Antibody Fv design against ComK

The binder covers a surface of the Anaerococcus ComK protein made of several short strands and their neighbouring loops, where hydrophobic side chains lie among serines, threonines and lysines. Every structure and outcome here is a computed estimate, plausible but never measured.

Target sequence, possibly one domain of the protein: MDKVVAILPTIIKGVGIGCEVYTNKKVFVDRRSCEVFLKHMACERSISVKLMHKNIREILKVSRNLPYCIDAFNVFFPFKINQTENDDFRRGFVNCYYVRDIKNSTIILKNGMTLSSLNRDRALKNNFNNASKIMYMKFARDMAKMRRSMDFIDEIAL

Starting Fv: VH: QVQLQQSGPELVKPGASVKMSCKASGYNIAYHYIGWVKQRTGQGLEWIGEILPLSDTIYYNEKFKDKATLTADKSSNTAYMQLSSLTSEDSAVYFCARGLSVNGYALDYWGQGTTVTVSS VL: DIELTQSPASLSASVGETVTITCRASGNIYNQLAWYQQKQGKSPQLLVYKASTLADGVPSRFSGSGSGTQYSLKINSLQPEDFGSYYCQHKLLGDPLTFGGGTKLEIK

In silico complex, binder last:
Amino acid sequence: MDKVVAILPTIIKGVGIGCEVYTNKKVFVDRRSCEVFLKHMACERSISVKLMHKNIREILKVSRNLPYCIDAFNVFFPFKINQTENDDFRRGFVNCYYVRDIKNSTIILKNGMTLSSLNRDRALKNNFNNASKIMYMKFARDMAKMRRSMDFIDEIAL
Amino acid sequence: QVQLQQSGPELVKPGASVKMSCKASGYNIAYHYIGWVKQRTGQGLEWIGEILPLSDTIYYNEKFKDKATLTADKSSNTAYMQLSSLTSEDSAVYFCARGLSVNGYALDYWGQGTTVTVSS
Amino acid sequence: DIELTQSPASLSASVGETVTITCRASGNIYNQLAWYQQKQGKSPQLLVYKASTLADGVPSRFSGSGSGTQYSLKINSLQPEDFGSYYCQHKLLGDPLTFGGGTKLEIK
Repeated sequence: MDKVVAILPTIIKGVGIGCEVYTNKKVFVDRRSCEVFLKHMACERSISVKLMHKNIREILKVSRNLPYCIDAFNVFFPFKINQTENDDFRRGFVNCYYVRDIKNSTIILKNGMTLSSLNRDRALKNNFNNASKIMYMKFARDMAKMRRSMDFIDEIAL
Repeated sequence: QVQLQQSGPELVKPGASVKMSCKASGYNIAYHYIGWVKQRTGQGLEWIGEILPLSDTIYYNEKFKDKATLTADKSSNTAYMQLSSLTSEDSAVYFCARGLSVNGYALDYWGQGTTVTVSS
Repeated sequence: DIELTQSPASLSASVGETVTITCRASGNIYNQLAWYQQKQGKSPQLLVYKASTLADGVPSRFSGSGSGTQYSLKINSLQPEDFGSYYCQHKLLGDPLTFGGGTKLEIK
């Protein structure tokens, strides 16, 4: 299964600003902006981005640069790519699960892919740490739900 | 250590085609654009196009889209450029170069160049 | 398309001098500018990217600066190995890659 690794803004001639979606195996262009694409991913899982971000603001105690939590292994954080007033072209998004290192304003991914940013390392590391915290919390909650489901199944069988 | 090793010089006749190679070592070619750059004797640098081997995503300079064909073989870690319908204006050194990152726009490693000489 | 204008086209300087080469863009390039050195008969080498970030292994006597449409490469205390040609380069998502016309640096 191809996993989305990064979502980068691009200009599509005759359309406007869409995104390039990078997976482990391929790149494809989508006519939706990066954030509309992320919202679509969330909606496919019946997740409200408005509610998601409200909960994340409460957990992290931050108001800006919020991660998108699609599931435990698909938590995306923003990073600045272009110096522009157009929000849809300014930022890209990267799956924190695939981040190996951050140095010299560059995100280095586990598969060898690298992403350049206009953010300084401190800002990138902060966004990565926030996304990682959300990823860990989501994984822990999913494991707790699975254990409760297994306990219920065992209880019925006995 | 990243290196790009290009194929040897080519002496060809007008109207022919030539295919040159750019073999990468020290990294996986799939995850970086490979750009191709033309330089005629005593002249500046001219971008031909680039390929991302991961998905065969290719961008051409409009000047070269009917002249150059970019391909890549991920299994041999090698990128290729074919030039068609050669004329004397195609006599040049051709470099391959690696993009710093998928959205980074500097060329951080360069091949040694392939000299193409078109003569009758 | 963005056009890059380098100046001067050629420059003569002595070892030990400080030189500055400029690159002007036809529109805002958002610090997405690189500098290359090319010695006679050799391939280009990356010196600076993102306007001011020195590439690995490049001597600290090289520095890049600028923003918007105006960018500079400065070489402090010129060494014999620094002569050759210098190129600026721009690329942004959605734009073709563009090189400046080059600056030939000759040692007196």

Binder residues are marked VH or VL, and unmarked residues belong to the target. Numbering is sequential along each chain. Each step is made on the running best and compared with it.

Step 1. VL T53K is expected to be a stronger binder than the start. In CDR-L2, the threonine has no steady contact, while the lysine hydrogen-bonds to S105 and the backbone of N104. Its longer side chain probably spans a gap that threonine cannot. This becomes the running best.

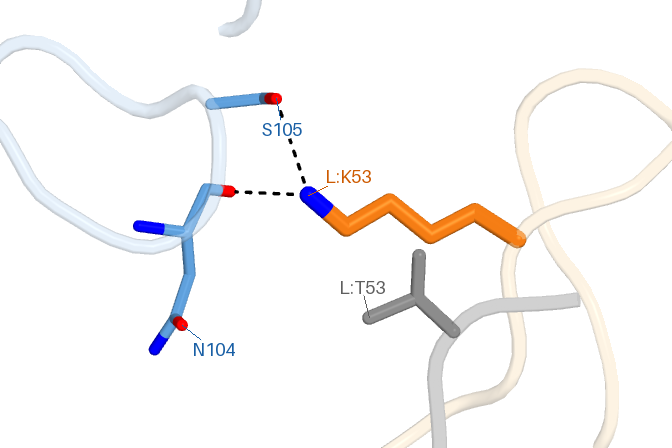
VL T53K beside N104 and S105, with the old side chain gray, the new one orange and target residues blue. Each close-up shows one of several predicted models, with close polar atoms joined by dashes; a bond that most other predictions lack is treated as absent in the text.

Step 2. VH Y31G + VH T57N + VL D95E comes out ahead in the prediction. In CDR-H1, VH Y31 lies against N111, G112 and M113, whereas glycine only grazes that strand. VH N57 (CDR-H2) and VL E95 (CDR-L3) turn faint contacts with V27 and I11, respectively, into close ones. VH L52 also gains Y22 and VH L54 gains M113, although VL Y30 and VL N31 let go of Q83. Removing the ring may let CDR-H2 settle closer, but the changes share the credit. All three carry forward.

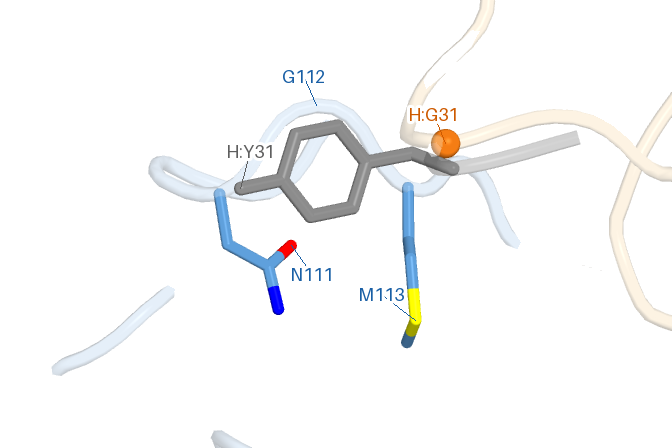
VH Y31G with N111, G112 and M113.

Step 3. VL G94S leaves predicted binding about level. The CDR-L3 glycine bonds to T10 through its backbone. Serine hydrogen-bonds to T10 and E20, but VL L93 loses its backbone pairing with I11, so gain and loss may cancel. Glycine stays.

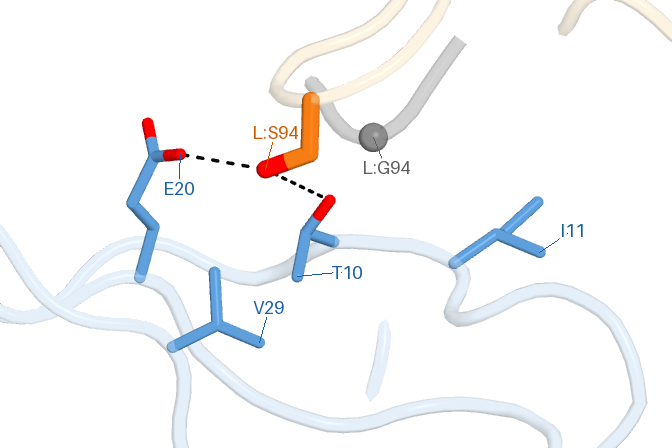
VL G94S with T10, I11, E20 and V29.

Step 4. VH G31Y + VH N103S falls far behind in the prediction. The restored tyrosine rests on N111 and M113, while VH L54 shifts from M113 to K25 and VL L93 loses contact with E20. In CDR-H3, serine keeps the asparagine's hydrogen bond to the S116 backbone but trades packing against S116 for I81. The ring may displace VH L54, though either change could be responsible. Neither is kept.

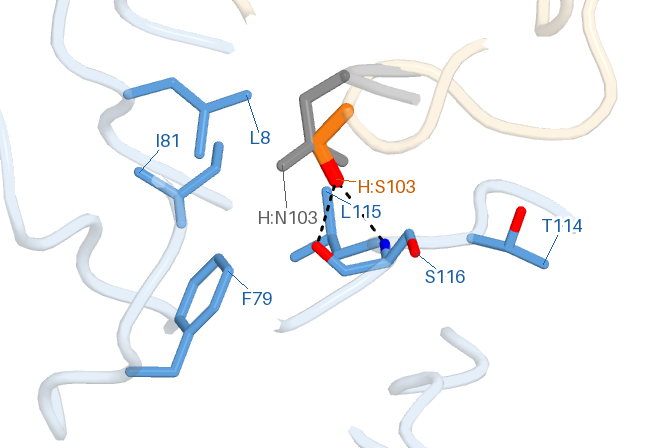
VH N103S with L8, F79, I81 and T114 to S116.

Step 5. VL Y30R is expected to be a weaker binder. The CDR-L1 tyrosine sits against T84 and F89, and arginine merely brushes Q83 and T84. VL L92 also loses F89, and VL Q32 loses its hydrogen bonds to I81 and N82. A flexible, charged side chain seems a poor substitute for a ring beside F89. Tyrosine stays.

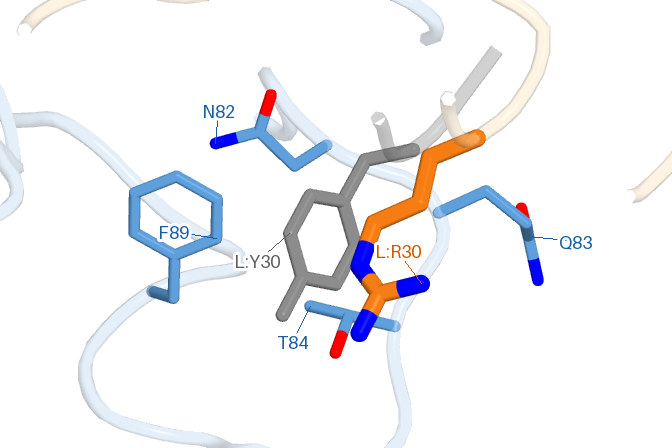
VL Y30R with N82, Q83, T84 and F89.

Step 6. With VH Y59E, the prediction hardly moves. The CDR-H2 tyrosine hydrogen-bonds to E20, and glutamate finds no lasting partner. That bond appears to contribute little. The running best stands.

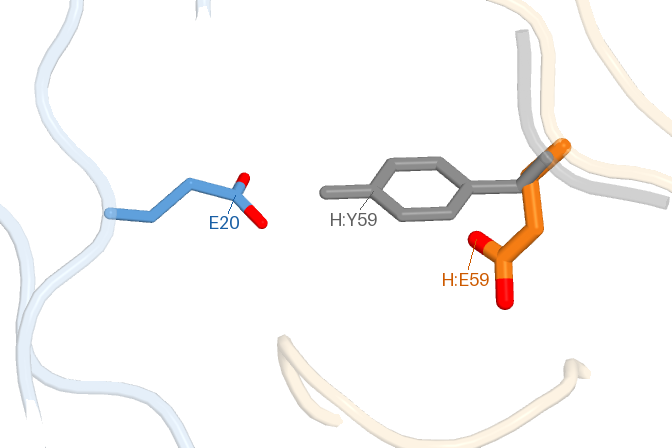
VH Y59E near E20.

Step 7. VH Y59M also comes out about even in the prediction. Methionine gives up the E20 bond without a replacement, and VL L93 loses its backbone pairing with I11. With acidic and nonpolar replacements faring alike, this position looks tolerant. The change is not adopted.

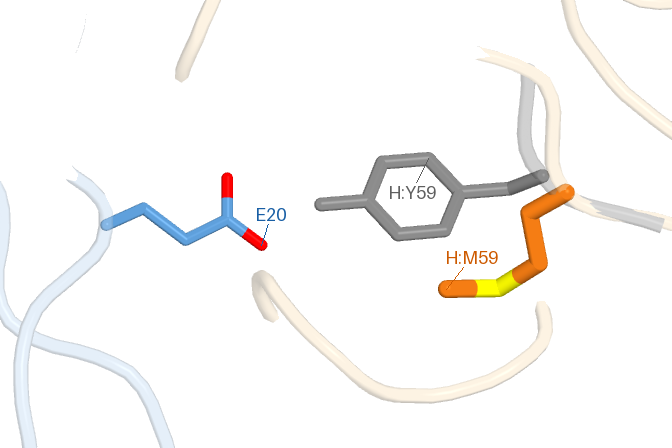
VH Y59M near E20.

Step 8. For VH S101T + VH V102I, the expectation is a stronger binder. Both sit in CDR-H3, along the strand from M113 to S116. Threonine keeps the serine's contacts with T114 and L115, still hydrogen-bonds to S116, and now packs against it too. Isoleucine keeps the valine's contacts with Y22 and M113 and its backbone pairing with T114, and reaches L115. VL Q32 loses its bonds to I81 and N82. Each change adds one carbon, probably filling space, and both side chains are beta-branched, which suits an extended backbone. The pair enters the running best, with their separate shares unknown.

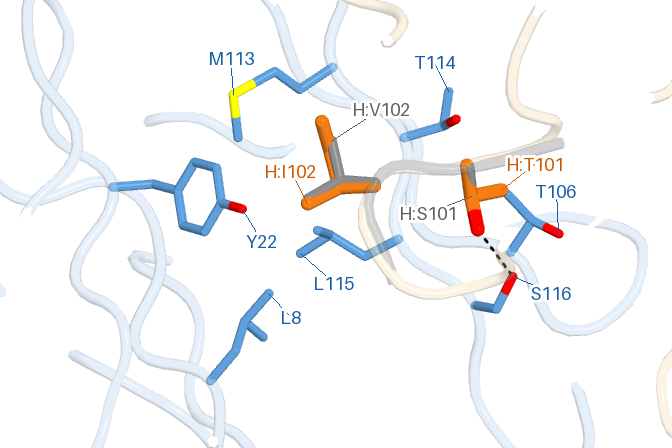
VH S101T + VH V102I with L8, Y22 and M113 to S116.

Step 9. VL Y30W + VL L93F comes out behind in the prediction. Tryptophan keeps F89 and exchanges T84 for I11. VL L93 lies against L8 and T10, with backbone bonds to T10 and I11, while phenylalanine sits instead by E20, V27 and V29. The bonds from VL G94 to T10 and VH Y59 to E20 disappear, as does the contact of VL L92 with F89. The larger rings may pull CDR-L3 off its strand. Both are dropped.

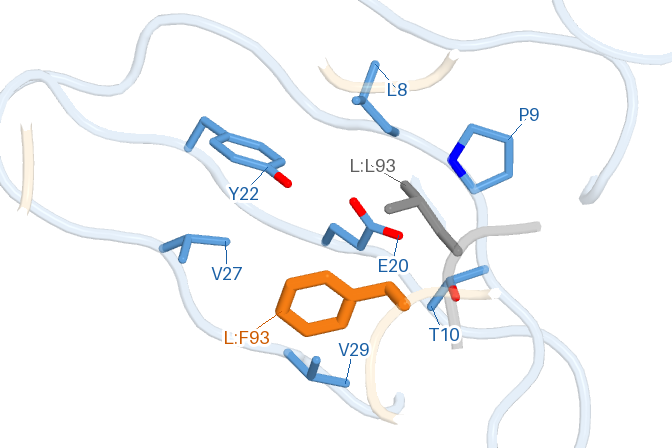
VL L93F with L8, T10, E20, V27 and V29.

Step 10. VH S55D + VH T101A is expected to be a much weaker binder. In CDR-H2, aspartate keeps the serine's contact with K26 and adds a bond to the V27 backbone. Alanine still touches T114 to S116 but has no hydroxyl to bond with S116. VH L54 moves from M113 to K25 and K26, and VL N31 gains Q83. The missing hydroxyl and the displaced leucine are both plausible causes. The running best stands.

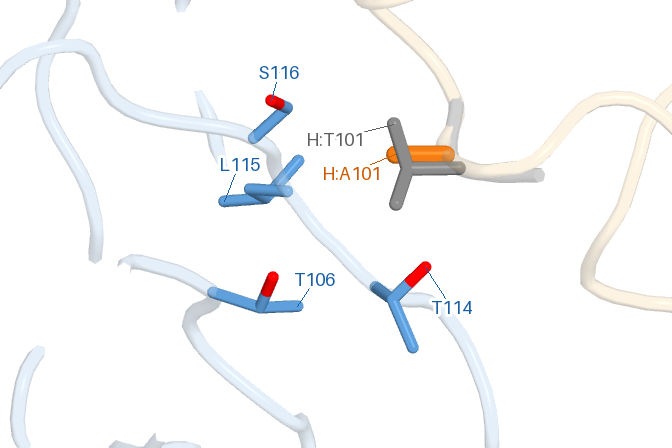
VH T101A with T106, T114, L115 and S116.

Step 11. The prediction puts VH G31Y + VL Y30G far behind. VH Y31 again covers N111 to M113, and VH L54 again leaves M113 for K25, now with K26. VL G30 gives up T84 and F89 and only skims Q83. VH S55 gains a bond to the V27 backbone, but VH Y33 loses its bond to Y22 and VL L93 its pairing with I11. Both chains seem to sit less well, and neither change is kept.

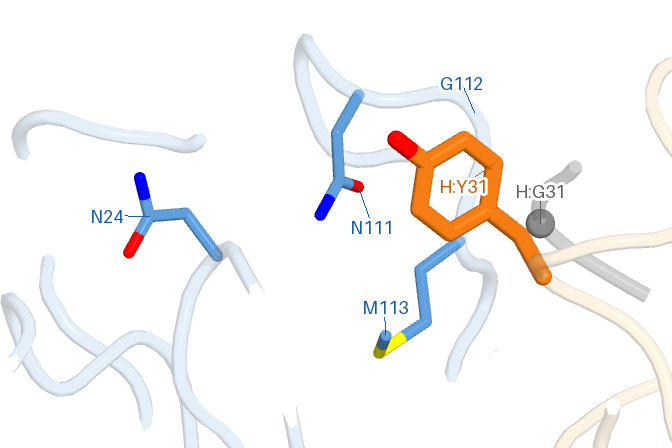
VH G31Y with N24, N111, G112 and M113.

Step 12. VH L52Y + VH I102F is expected to bind far more weakly. Both original residues rest against Y22, and VH I102 also meets M113 and L115. The variant cannot be placed reliably on the target, so its contacts are unknown. Two added rings may overcrowd the space around Y22. The pair is discarded.

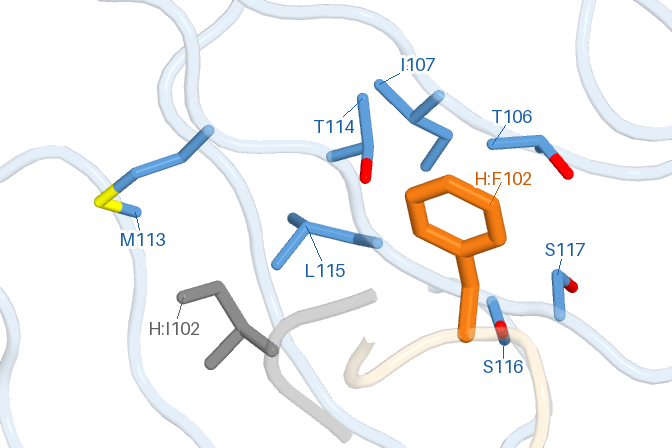
VH I102F laid onto the earlier design's pose, with T106, I107 and M113 to S117.

Step 13. VH I102L trails the running best in the prediction. Leucine meets the same Y22, M113 and L115 and keeps the backbone pairing with T114, so the contacts do not explain the loss. Beta-branching may hold the backbone in a more suitable shape. Isoleucine stays.

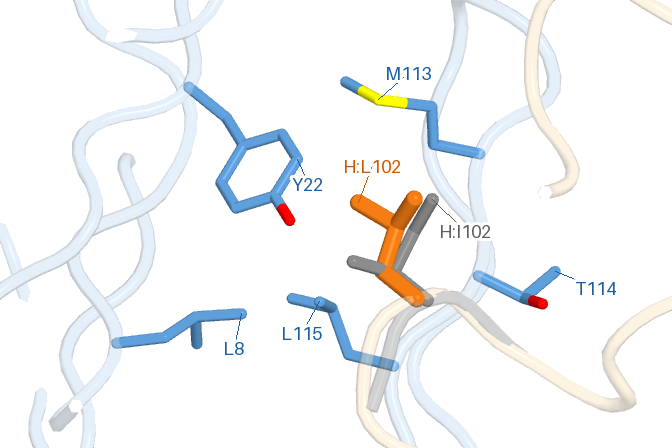
VH I102L with L8, Y22, M113, T114 and L115.

Step 14. VL Y30G on its own makes for a weaker expected binder. Packing against T84 and F89 gives way to a faint touch on Q83, and VL Q32 regaining its bond to the I81 backbone does not compensate. The drop is smaller than in step 11, which suggests that VH G31Y adds a cost of its own there. Tyrosine stays.

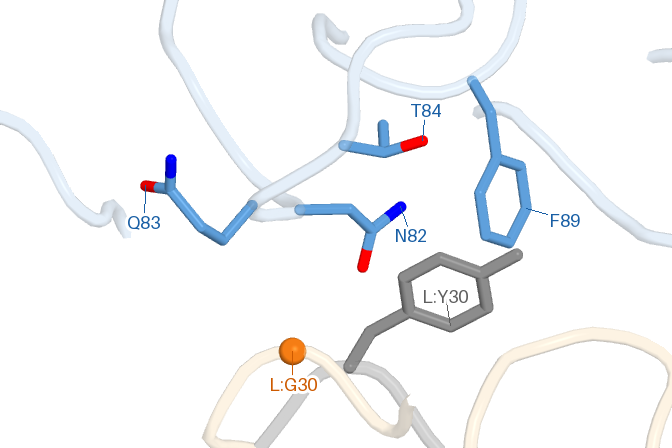
VL Y30G with N82, Q83, T84 and F89.

Step 15. VH S55L makes little difference to predicted binding. Serine touches K26, and leucine spreads across K25, K26 and V27. Extra hydrophobic contact probably buys little along this lysine-rich edge. Serine stays.

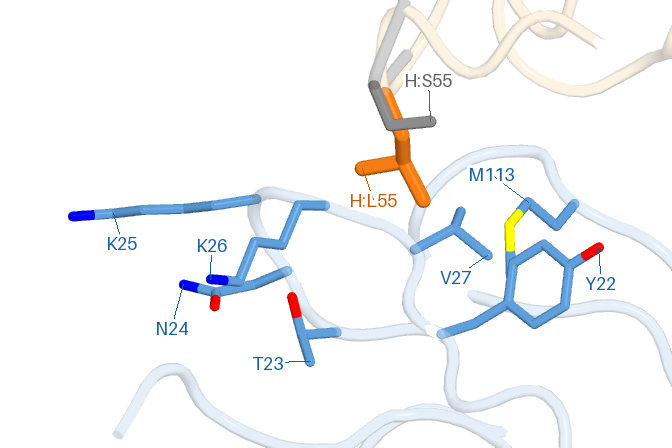
VH S55L with K25, K26, V27 and neighbouring target residues.

Step 16. VH L54I + VL Y30K comes out a long way behind in the prediction. Isoleucine keeps the leucine's contact with N111 but loses M113. Lysine leaves F89 and scarcely reaches T84, and VL E95 loses I11. Hydrophobic contact thins on both chains, which may account for the large drop, though neither change is tested alone. Both are dropped.

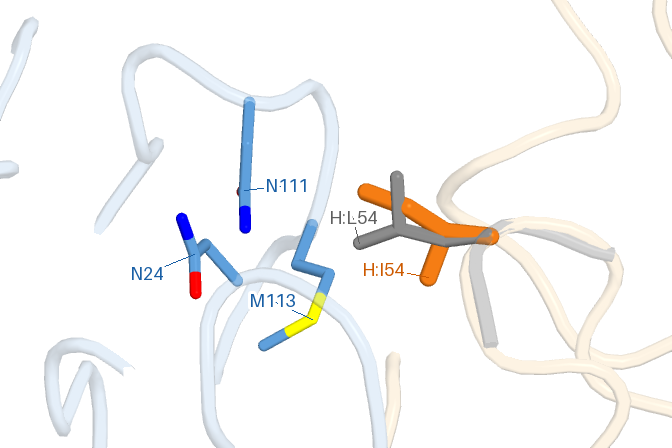
VH L54I with N24, N111 and M113.

Step 17. VH Y33L + VH L100P + VH T101R is expected to be a far weaker binder. Beforehand, VH Y33 hydrogen-bonds to Y22, VH L100 lightly touches T114, and VH T101 fits along T114 to S116. The variant has no trustworthy modelled position. Leucine lacks the hydroxyl, proline may distort CDR-H3 and arginine may be too large, but these effects cannot be separated. None carries forward.

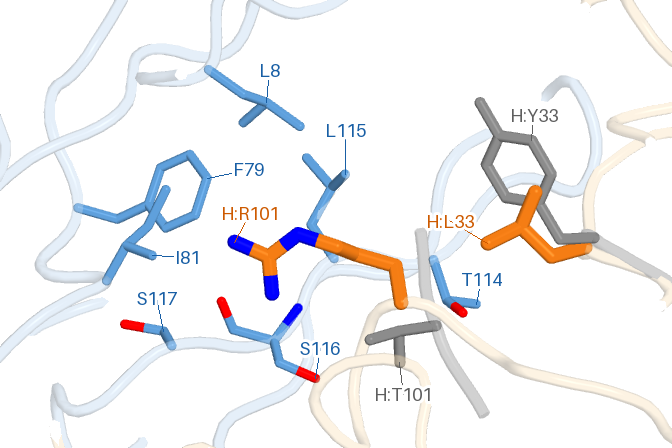
VH Y33L + VH T101R laid onto the earlier design's pose, with L8, F79, I81 and T114 to S117.

The best design overall is that of step 8, carrying VH Y31G + VH T57N + VH S101T + VH V102I + VL T53K + VL D95E. It comes out far ahead of the start in the prediction, with a confidently modelled interface. This includes a salt bridge from framework residue VL D1 to K13, while the bonds of VL K53 seen in step 1 are no longer evident.

Final Fv: VH: QVQLQQSGPELVKPGASVKMSCKASGYNIAGHYIGWVKQRTGQGLEWIGEILPLSDNIYYNEKFKDKATLTADKSSNTAYMQLSSLTSEDSAVYFCARGLTINGYALDYWGQGTTVTVSS VL: DIELTQSPASLSASVGETVTITCRASGNIYNQLAWYQQKQGKSPQLLVYKASKLADGVPSRFSGSGSGTQYSLKINSLQPEDFGSYYCQHKLLGEPLTFGGGTKLEIK

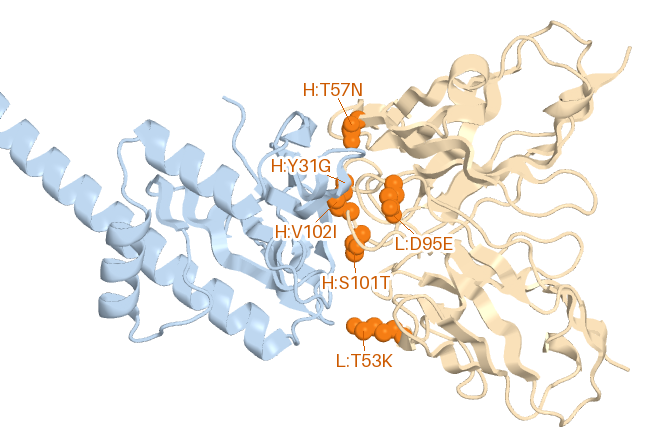
The final complex, with the target pale blue, the binder pale orange and side chains that differ from the start as orange spheres.

The predictions favor a binder that lays CDR-H3 along M113 to S116. That means a small hydroxyl-bearing residue at VH 101, isoleucine over leucine at VH 102 against Y22, M113 and L115, and VH N103 bonded to the S116 backbone. Nearby they favor leucines at VH 52 and VH 54, against Y22 and M113, with glycine at VH 31 apparently leaving them room. On the light chain they favor tyrosine at VL 30 against T84 and F89, lysine at VL 53, and VL L93 lying along L8 to I11. VH 55, VH 59 and VL 94 accept the single changes tried without benefit.

The predictions argue against removing the ring at VL 30 and against changes that move VH L54 off M113. More tentatively, since these appear only in combinations, they disfavor aromatic rings at VH 31, VH 52, VH 102 and VL 93, and proline or arginine at VH 100 and VH 101, respectively.